Side-chain changes in a nanobody designed against Arcpr_1116

The starting design was a 113-residue nanobody, modelled on the UPF0292 protein Arcpr_1116 from Archaeoglobales. All structures and binding effects here are model predictions, and experiments might show something different. Residues are numbered sequentially along each chain, without an antibody numbering scheme.

Target sequence: MINYGDFIKALEELIERARDGAVVLVEGRRDVKALRELGVEGKILPISNIPRAKLIELVEGDVIILTDWDEKGERLKREIFEKLLSNGVVADVSIRRKIFSAVNVTEVEDLAKLVFKLHTHPRPL

Starting nanobody: QVQLVESGGGLVQPGRSLRLSCAASGYRSGNVPAAWYRQAPGKQRELVASITATGTTNYADSVKGRFTISRDNGKNTVYLQMNSLKPEDTAVYYCNVMLSDYWGQGTQVTVSS

The nanobody sat across a largely helical surface. In CDR1, Arg28 formed a salt bridge with target Asp20, and Pro33 rested on target Leu38. CDR2 lay along target Glu37, while Met98 and Leu99 of CDR3 covered a hydrophobic patch including target Ile8, Leu11 and Val115. Framework Tyr37 hydrogen-bonded to target His119. This design was the first lead.

1. With A53K and T56S, predicted binding was far weaker. Binder Ala53 had made a backbone-to-backbone hydrogen bond with target Glu37, which Thr56 only grazed. The mutant could not be placed reliably; lysine may have been too bulky there, but neither mutation was tested alone.

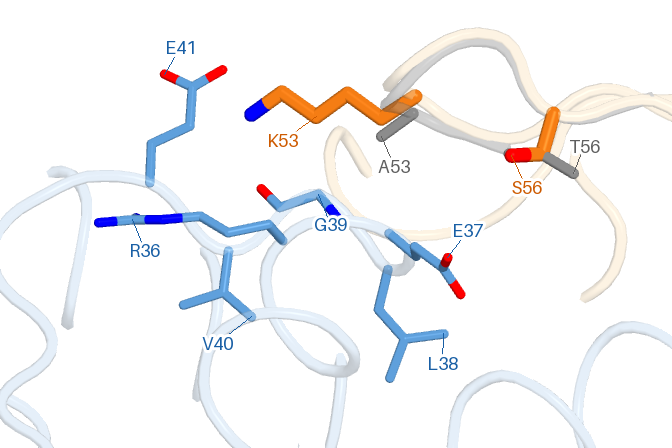
A53K and T56S overlaid on the earlier pose near target Arg36 to Glu41, with old side chains gray, new ones orange and target residues blue. Only one of the repeated predictions is pictured each time, with dashes for its possible hydrogen bonds; a bond that most other predictions lack is treated as absent in the text.

2. The Y27R, I51F mutant ranked far worse than the current lead. In CDR1, Tyr27 had skimmed target Glu12, whereas arginine lay against Glu16. In CDR2, Phe51 brushed target Phe116, where isoleucine had made no lasting contact. These changes did not explain the drop.

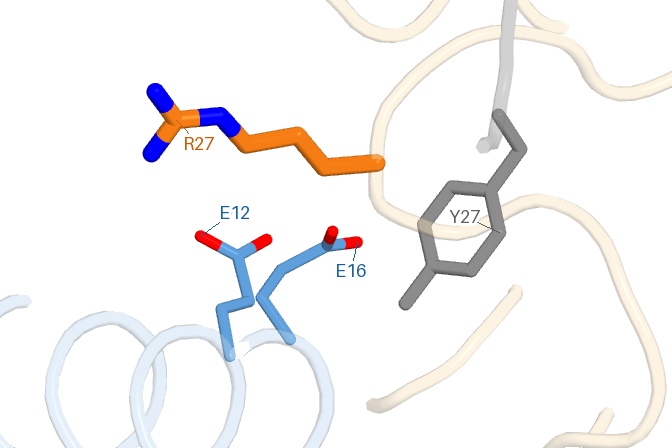
Y27R with target Glu12 and Glu16.

3. Predicted affinity decreased with P33L and A53G. Binder residue 33 left target Leu38 for Val115 and His119. Gly53 kept the backbone bond to target Glu37 but lost alanine's packing. Both mutations may also have loosened their loops.

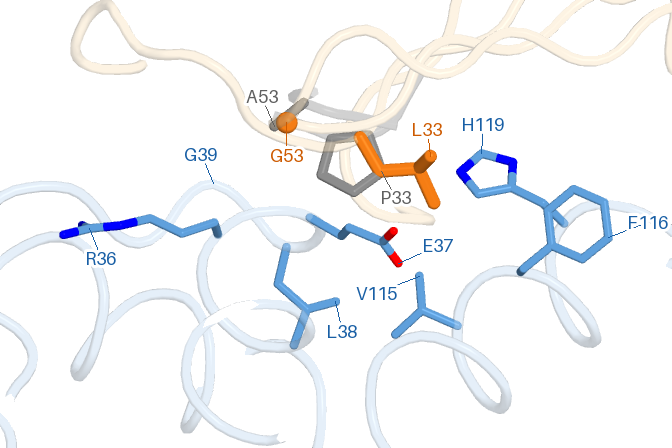
P33L and A53G with target Glu37, Leu38, Val115 and His119.

4. A mutant carrying I51L and N58D was predicted to bind more weakly. In CDR2, Leu51 brushed target Phe116, and Asp58 lost asparagine's faint contact with Thr120. The nanobody shifted toward Phe116, and its Ala35 and Tyr37 lost contacts with target His119, a possible source of the decline.

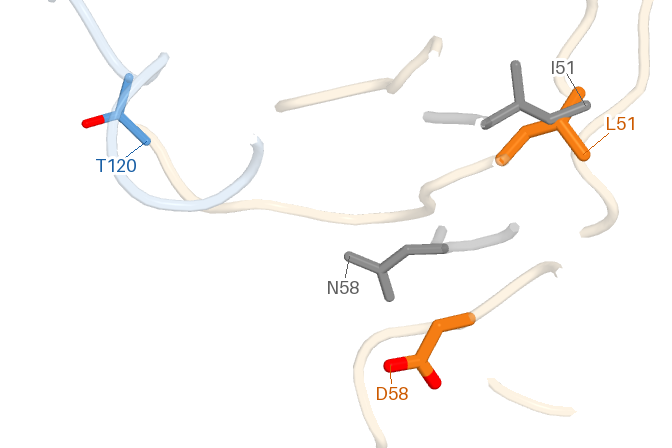
N58D and I51L with target Thr120.

5. S29Y, T52S and M98L together gave stronger predicted binding. Binder Ser29 had hardly reached target Arg19, but tyrosine spread over Glu12, Ile15 and Glu16. Leu98 met target Glu12 and Ile15, where methionine had met Leu11. Ser52 kept threonine's packing against target Glu37, added a hydrogen bond to it and reached Phe116. Binder Thr54 and Thr56 also bonded to Glu37, and hydroxyls suit such a carboxylate. All three mutations entered the current lead.

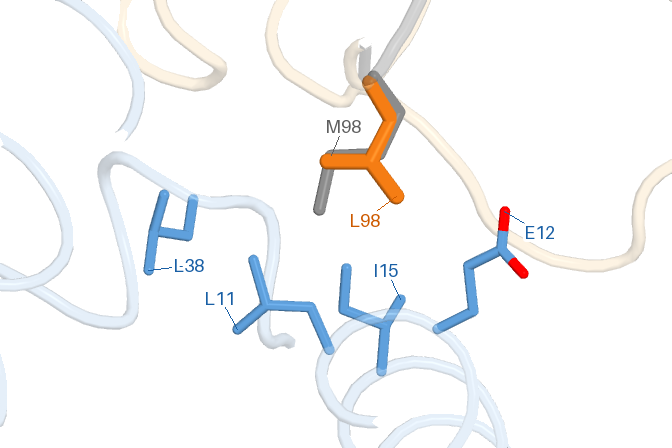
M98L with target Leu11, Glu12, Ile15 and Leu38.

6. Adding G30R and T54V increased predicted affinity. Binder Arg30 hydrogen-bonded through its backbone to target Arg19, which glycine had only skimmed. Val54 still lay against target Arg36 and Glu37, without threonine's hydrogen bond. Binder Tyr29 left target Ile15 and Glu16, but Tyr27 settled against Arg19, Arg28 paired with Glu16 and Asn31 bonded to Glu41. A better-seated CDR1 may explain the gain, and both mutations were carried forward.

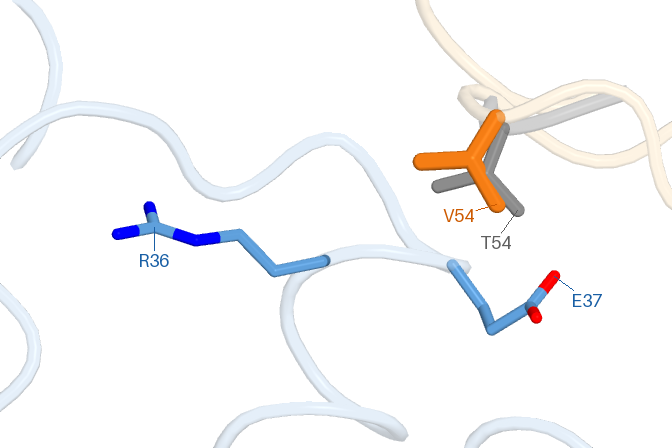
T54V with target Arg36 and Glu37.

7. The combination of S52L and L98F ranked worse. Binder Leu52 preserved the packing but could not hydrogen-bond to target Glu37. Phe98 extended beyond target Ile15 to Ile8, Leu11 and Glu12, yet the bonds from binder Arg30 to Arg19 and from Tyr37 to the His119 side chain disappeared. Extra hydrophobic contact apparently did not repay the polar losses.

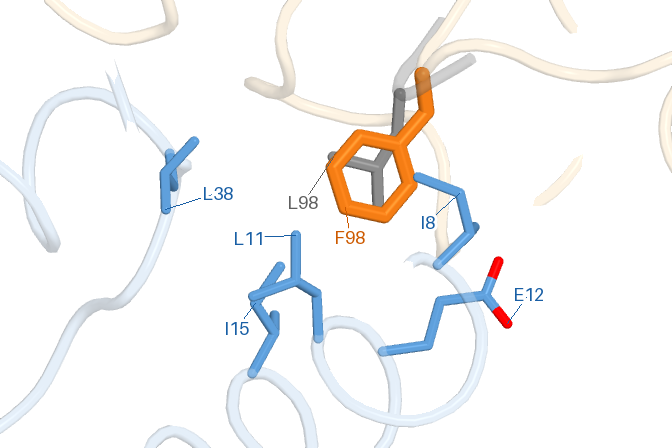
L98F with target Ile8, Leu11, Glu12, Ile15 and Leu38.

8. Reverting two positions with Y29S and S52T made predicted binding much weaker. Binder Ser29 lost the hydrogen bond tyrosine now made to target Glu12. Thr52 lost serine's bond to target Glu37 and its contact with Phe116. Threonine also has a hydroxyl, so its extra methyl may have spoiled the geometry, though the reversions shared the result.

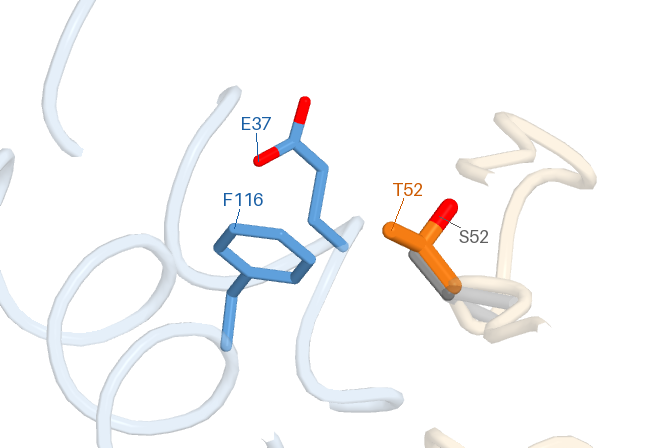
S52T with target Glu37 and Phe116.

9. Y27Q with T56W lowered predicted affinity sharply. Binder Gln27 retained the backbone bond to target Arg19 but lost tyrosine's packing there and its bond to Asp20. Trp56 lay against target Glu37 without threonine's hydrogen bond, and Ser52 lost its bond too. Both sites had given up a hydroxyl that served an acidic partner.

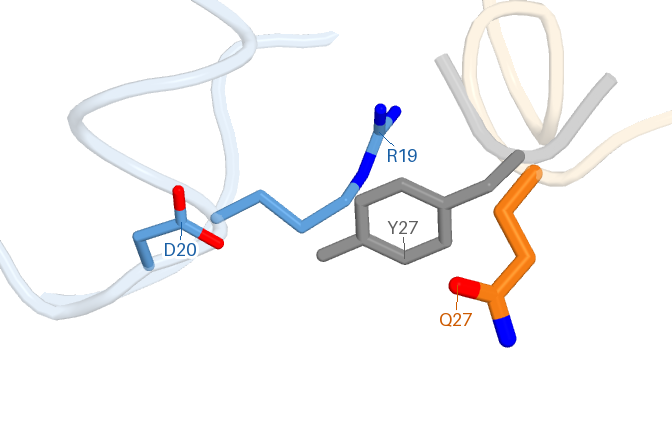
Y27Q with target Arg19 and Asp20.

10. The N58Q, S100L mutant was predicted to bind more tightly. Binder Asn58 had just grazed target Thr120; glutamine, one carbon longer, lay against Phe116 and hydrogen-bonded to its backbone. In CDR3, Leu100 lightly touched target Ile8 and Glu12, where serine had held no contact. Glutamine's reach seemed the likelier cause, although it was not isolated. The pair joined the current lead.

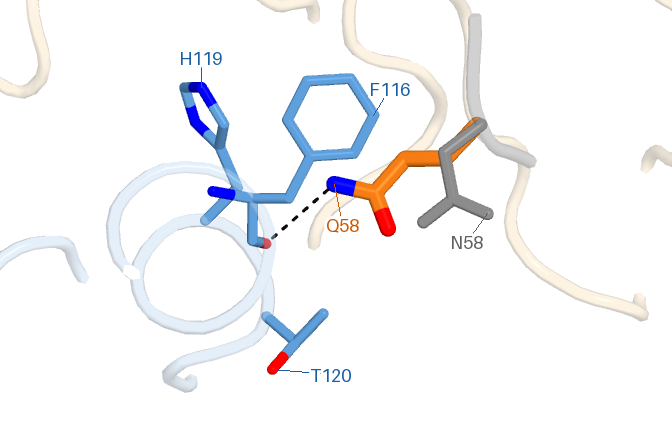
N58Q with target Phe116, His119 and Thr120.

11. After Y29I and A53F, the design ranked far worse. Binder Tyr29 had bonded to target Glu12, and Ala53 to the Glu37 backbone, but the mutant had no dependable placement. As with lysine, a large residue at 53 may have obstructed that close approach.

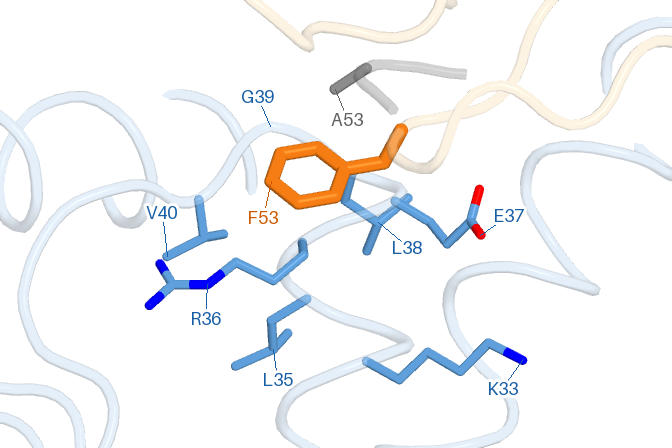
A53F overlaid on the earlier pose, with target Lys33 and Leu35 to Val40.

12. Y29F and A34Y left predicted binding about the same. Binder Phe29 lost the hydrogen bond to target Glu12 but covered Glu12, Ile15, Glu16 and Arg19, while Tyr27 took over the bond. Tyr34 lost alanine's slight contact with target His119. The ring at 29 thus seemed more important than its hydroxyl. The current lead was unchanged.

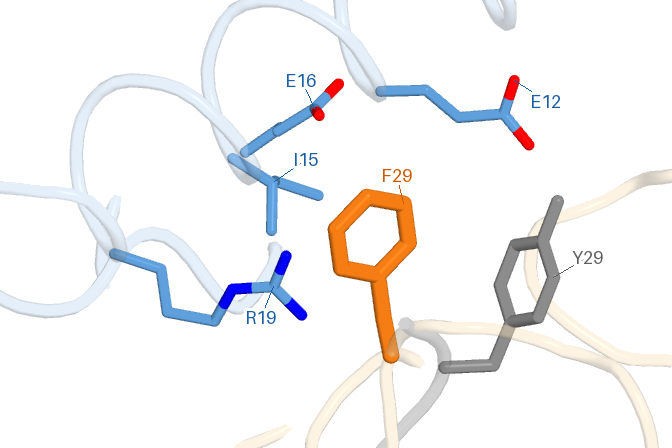
Y29F with target Glu12, Ile15, Glu16 and Arg19.

13. Predicted affinity fell steeply with S52K and D101E. Binder Lys52 replaced serine's hydrogen bond to target Glu37 with a salt bridge, and residue 101 moved its faint contacts from target Arg123 and Leu125 to Tyr4 and Gly5. CDR1 lost bonds to target Arg19 and Glu41, perhaps because fitting the long lysine disturbed it.

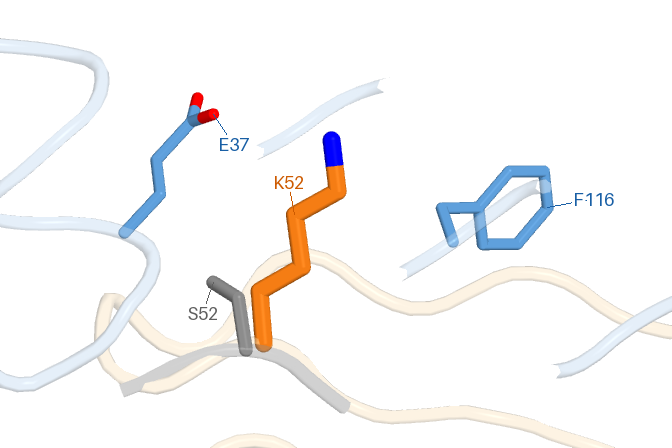
S52K with target Glu37 and Phe116.

14. The triple mutant Y27Q, N31L, L98T was predicted to bind far more weakly. Binder Gln27 scarcely reached target Arg19, which tyrosine had held, and Leu31 touched Glu41 without asparagine's hydrogen bond. Small, polar Thr98 lost leucine's packing against target Leu11, Glu12 and Ile15. Any of these losses could have contributed.

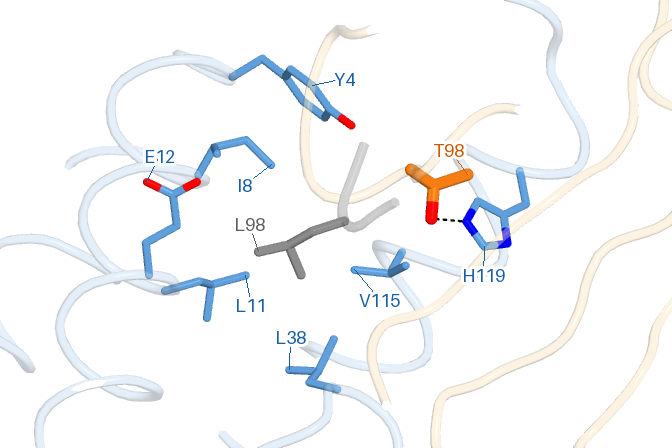
L98T with target Ile8, Leu11, Glu12 and His119.

15. N31F plus A53G gave weaker predicted binding. Binder Phe31 traded the hydrogen bond to target Glu41 for packing, while Gly53 kept alanine's backbone bond to Glu37. Binder Arg28 also lost its salt bridge to target Glu16. A nonpolar ring was probably a poor partner for Glu41, though glycine may have shared the cost.

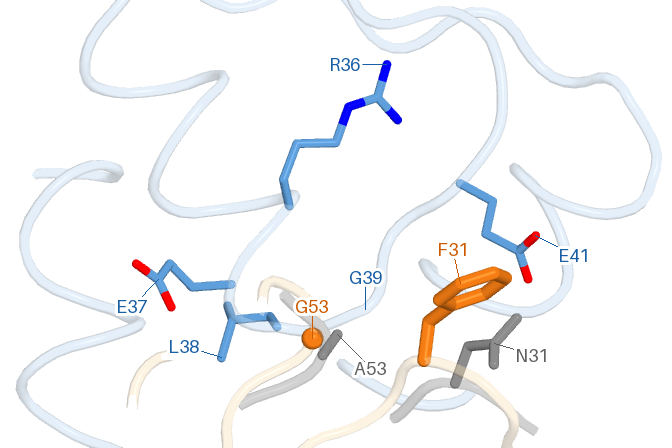
A53G and N31F with target Arg36 to Gly39 and Glu41.

16. With S52H and V54K, the mutant ranked far worse. Binder His52 reached target Ala112 and Val115 and bonded to the Ala112 backbone, but lost serine's bond to Glu37. Lys54 touched target Arg36 and Glu37 as valine had, possibly bringing unfavorable charge near the arginine. Binder Arg30 again lost its bond to target Arg19.

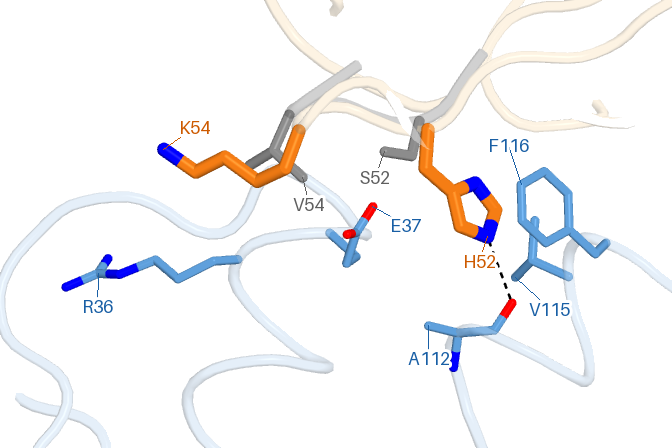
S52H and V54K with target Arg36, Glu37, Ala112, Val115 and Phe116.

The best design was mutant 10, carrying S29Y, G30R, T52S, T54V, N58Q, M98L and S100L. It ranked far better than the start, and its interface was predicted with confidence.

Final nanobody: QVQLVESGGGLVQPGRSLRLSCAASGYRYRNVPAAWYRQAPGKQRELVASISAVGTTQYADSVKGRFTISRDNGKNTVYLQMNSLKPEDTAVYYCNVLLLDYWGQGTQVTVSS

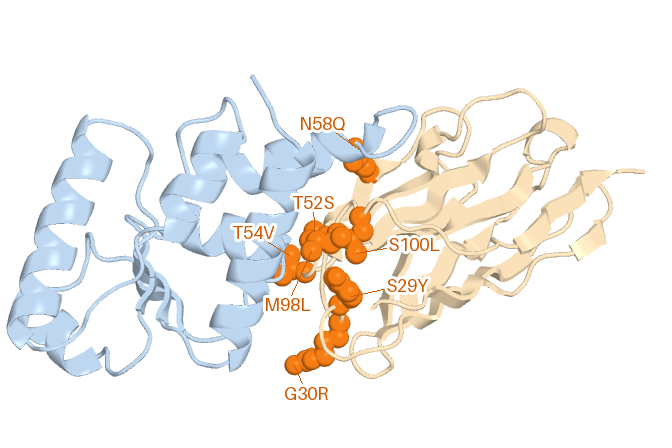
The final complex, with the target pale blue, the binder pale orange and side chains that differ from the start as orange spheres.

Since mutations were tested in groups, the lessons for single positions are inferences. In CDR1, the predictions favor tyrosine at 27 against target Arg19, an aromatic ring at 29 over Glu12, and asparagine at 31 for Glu41, supported by Arg28 and Arg30. In CDR2, they favor small residues around target Glu37, namely Ser52, Ala53, Val54 and Thr56, with Gln58 reaching Phe116. Leucines at 98 and 99 suit the target's hydrophobic patch, and framework Tyr37 holds its His119. The predictions disfavor bulk at 52, 53 and 56, nonpolar residues at 31, and extra packing or charge gained at the expense of established hydrogen bonds.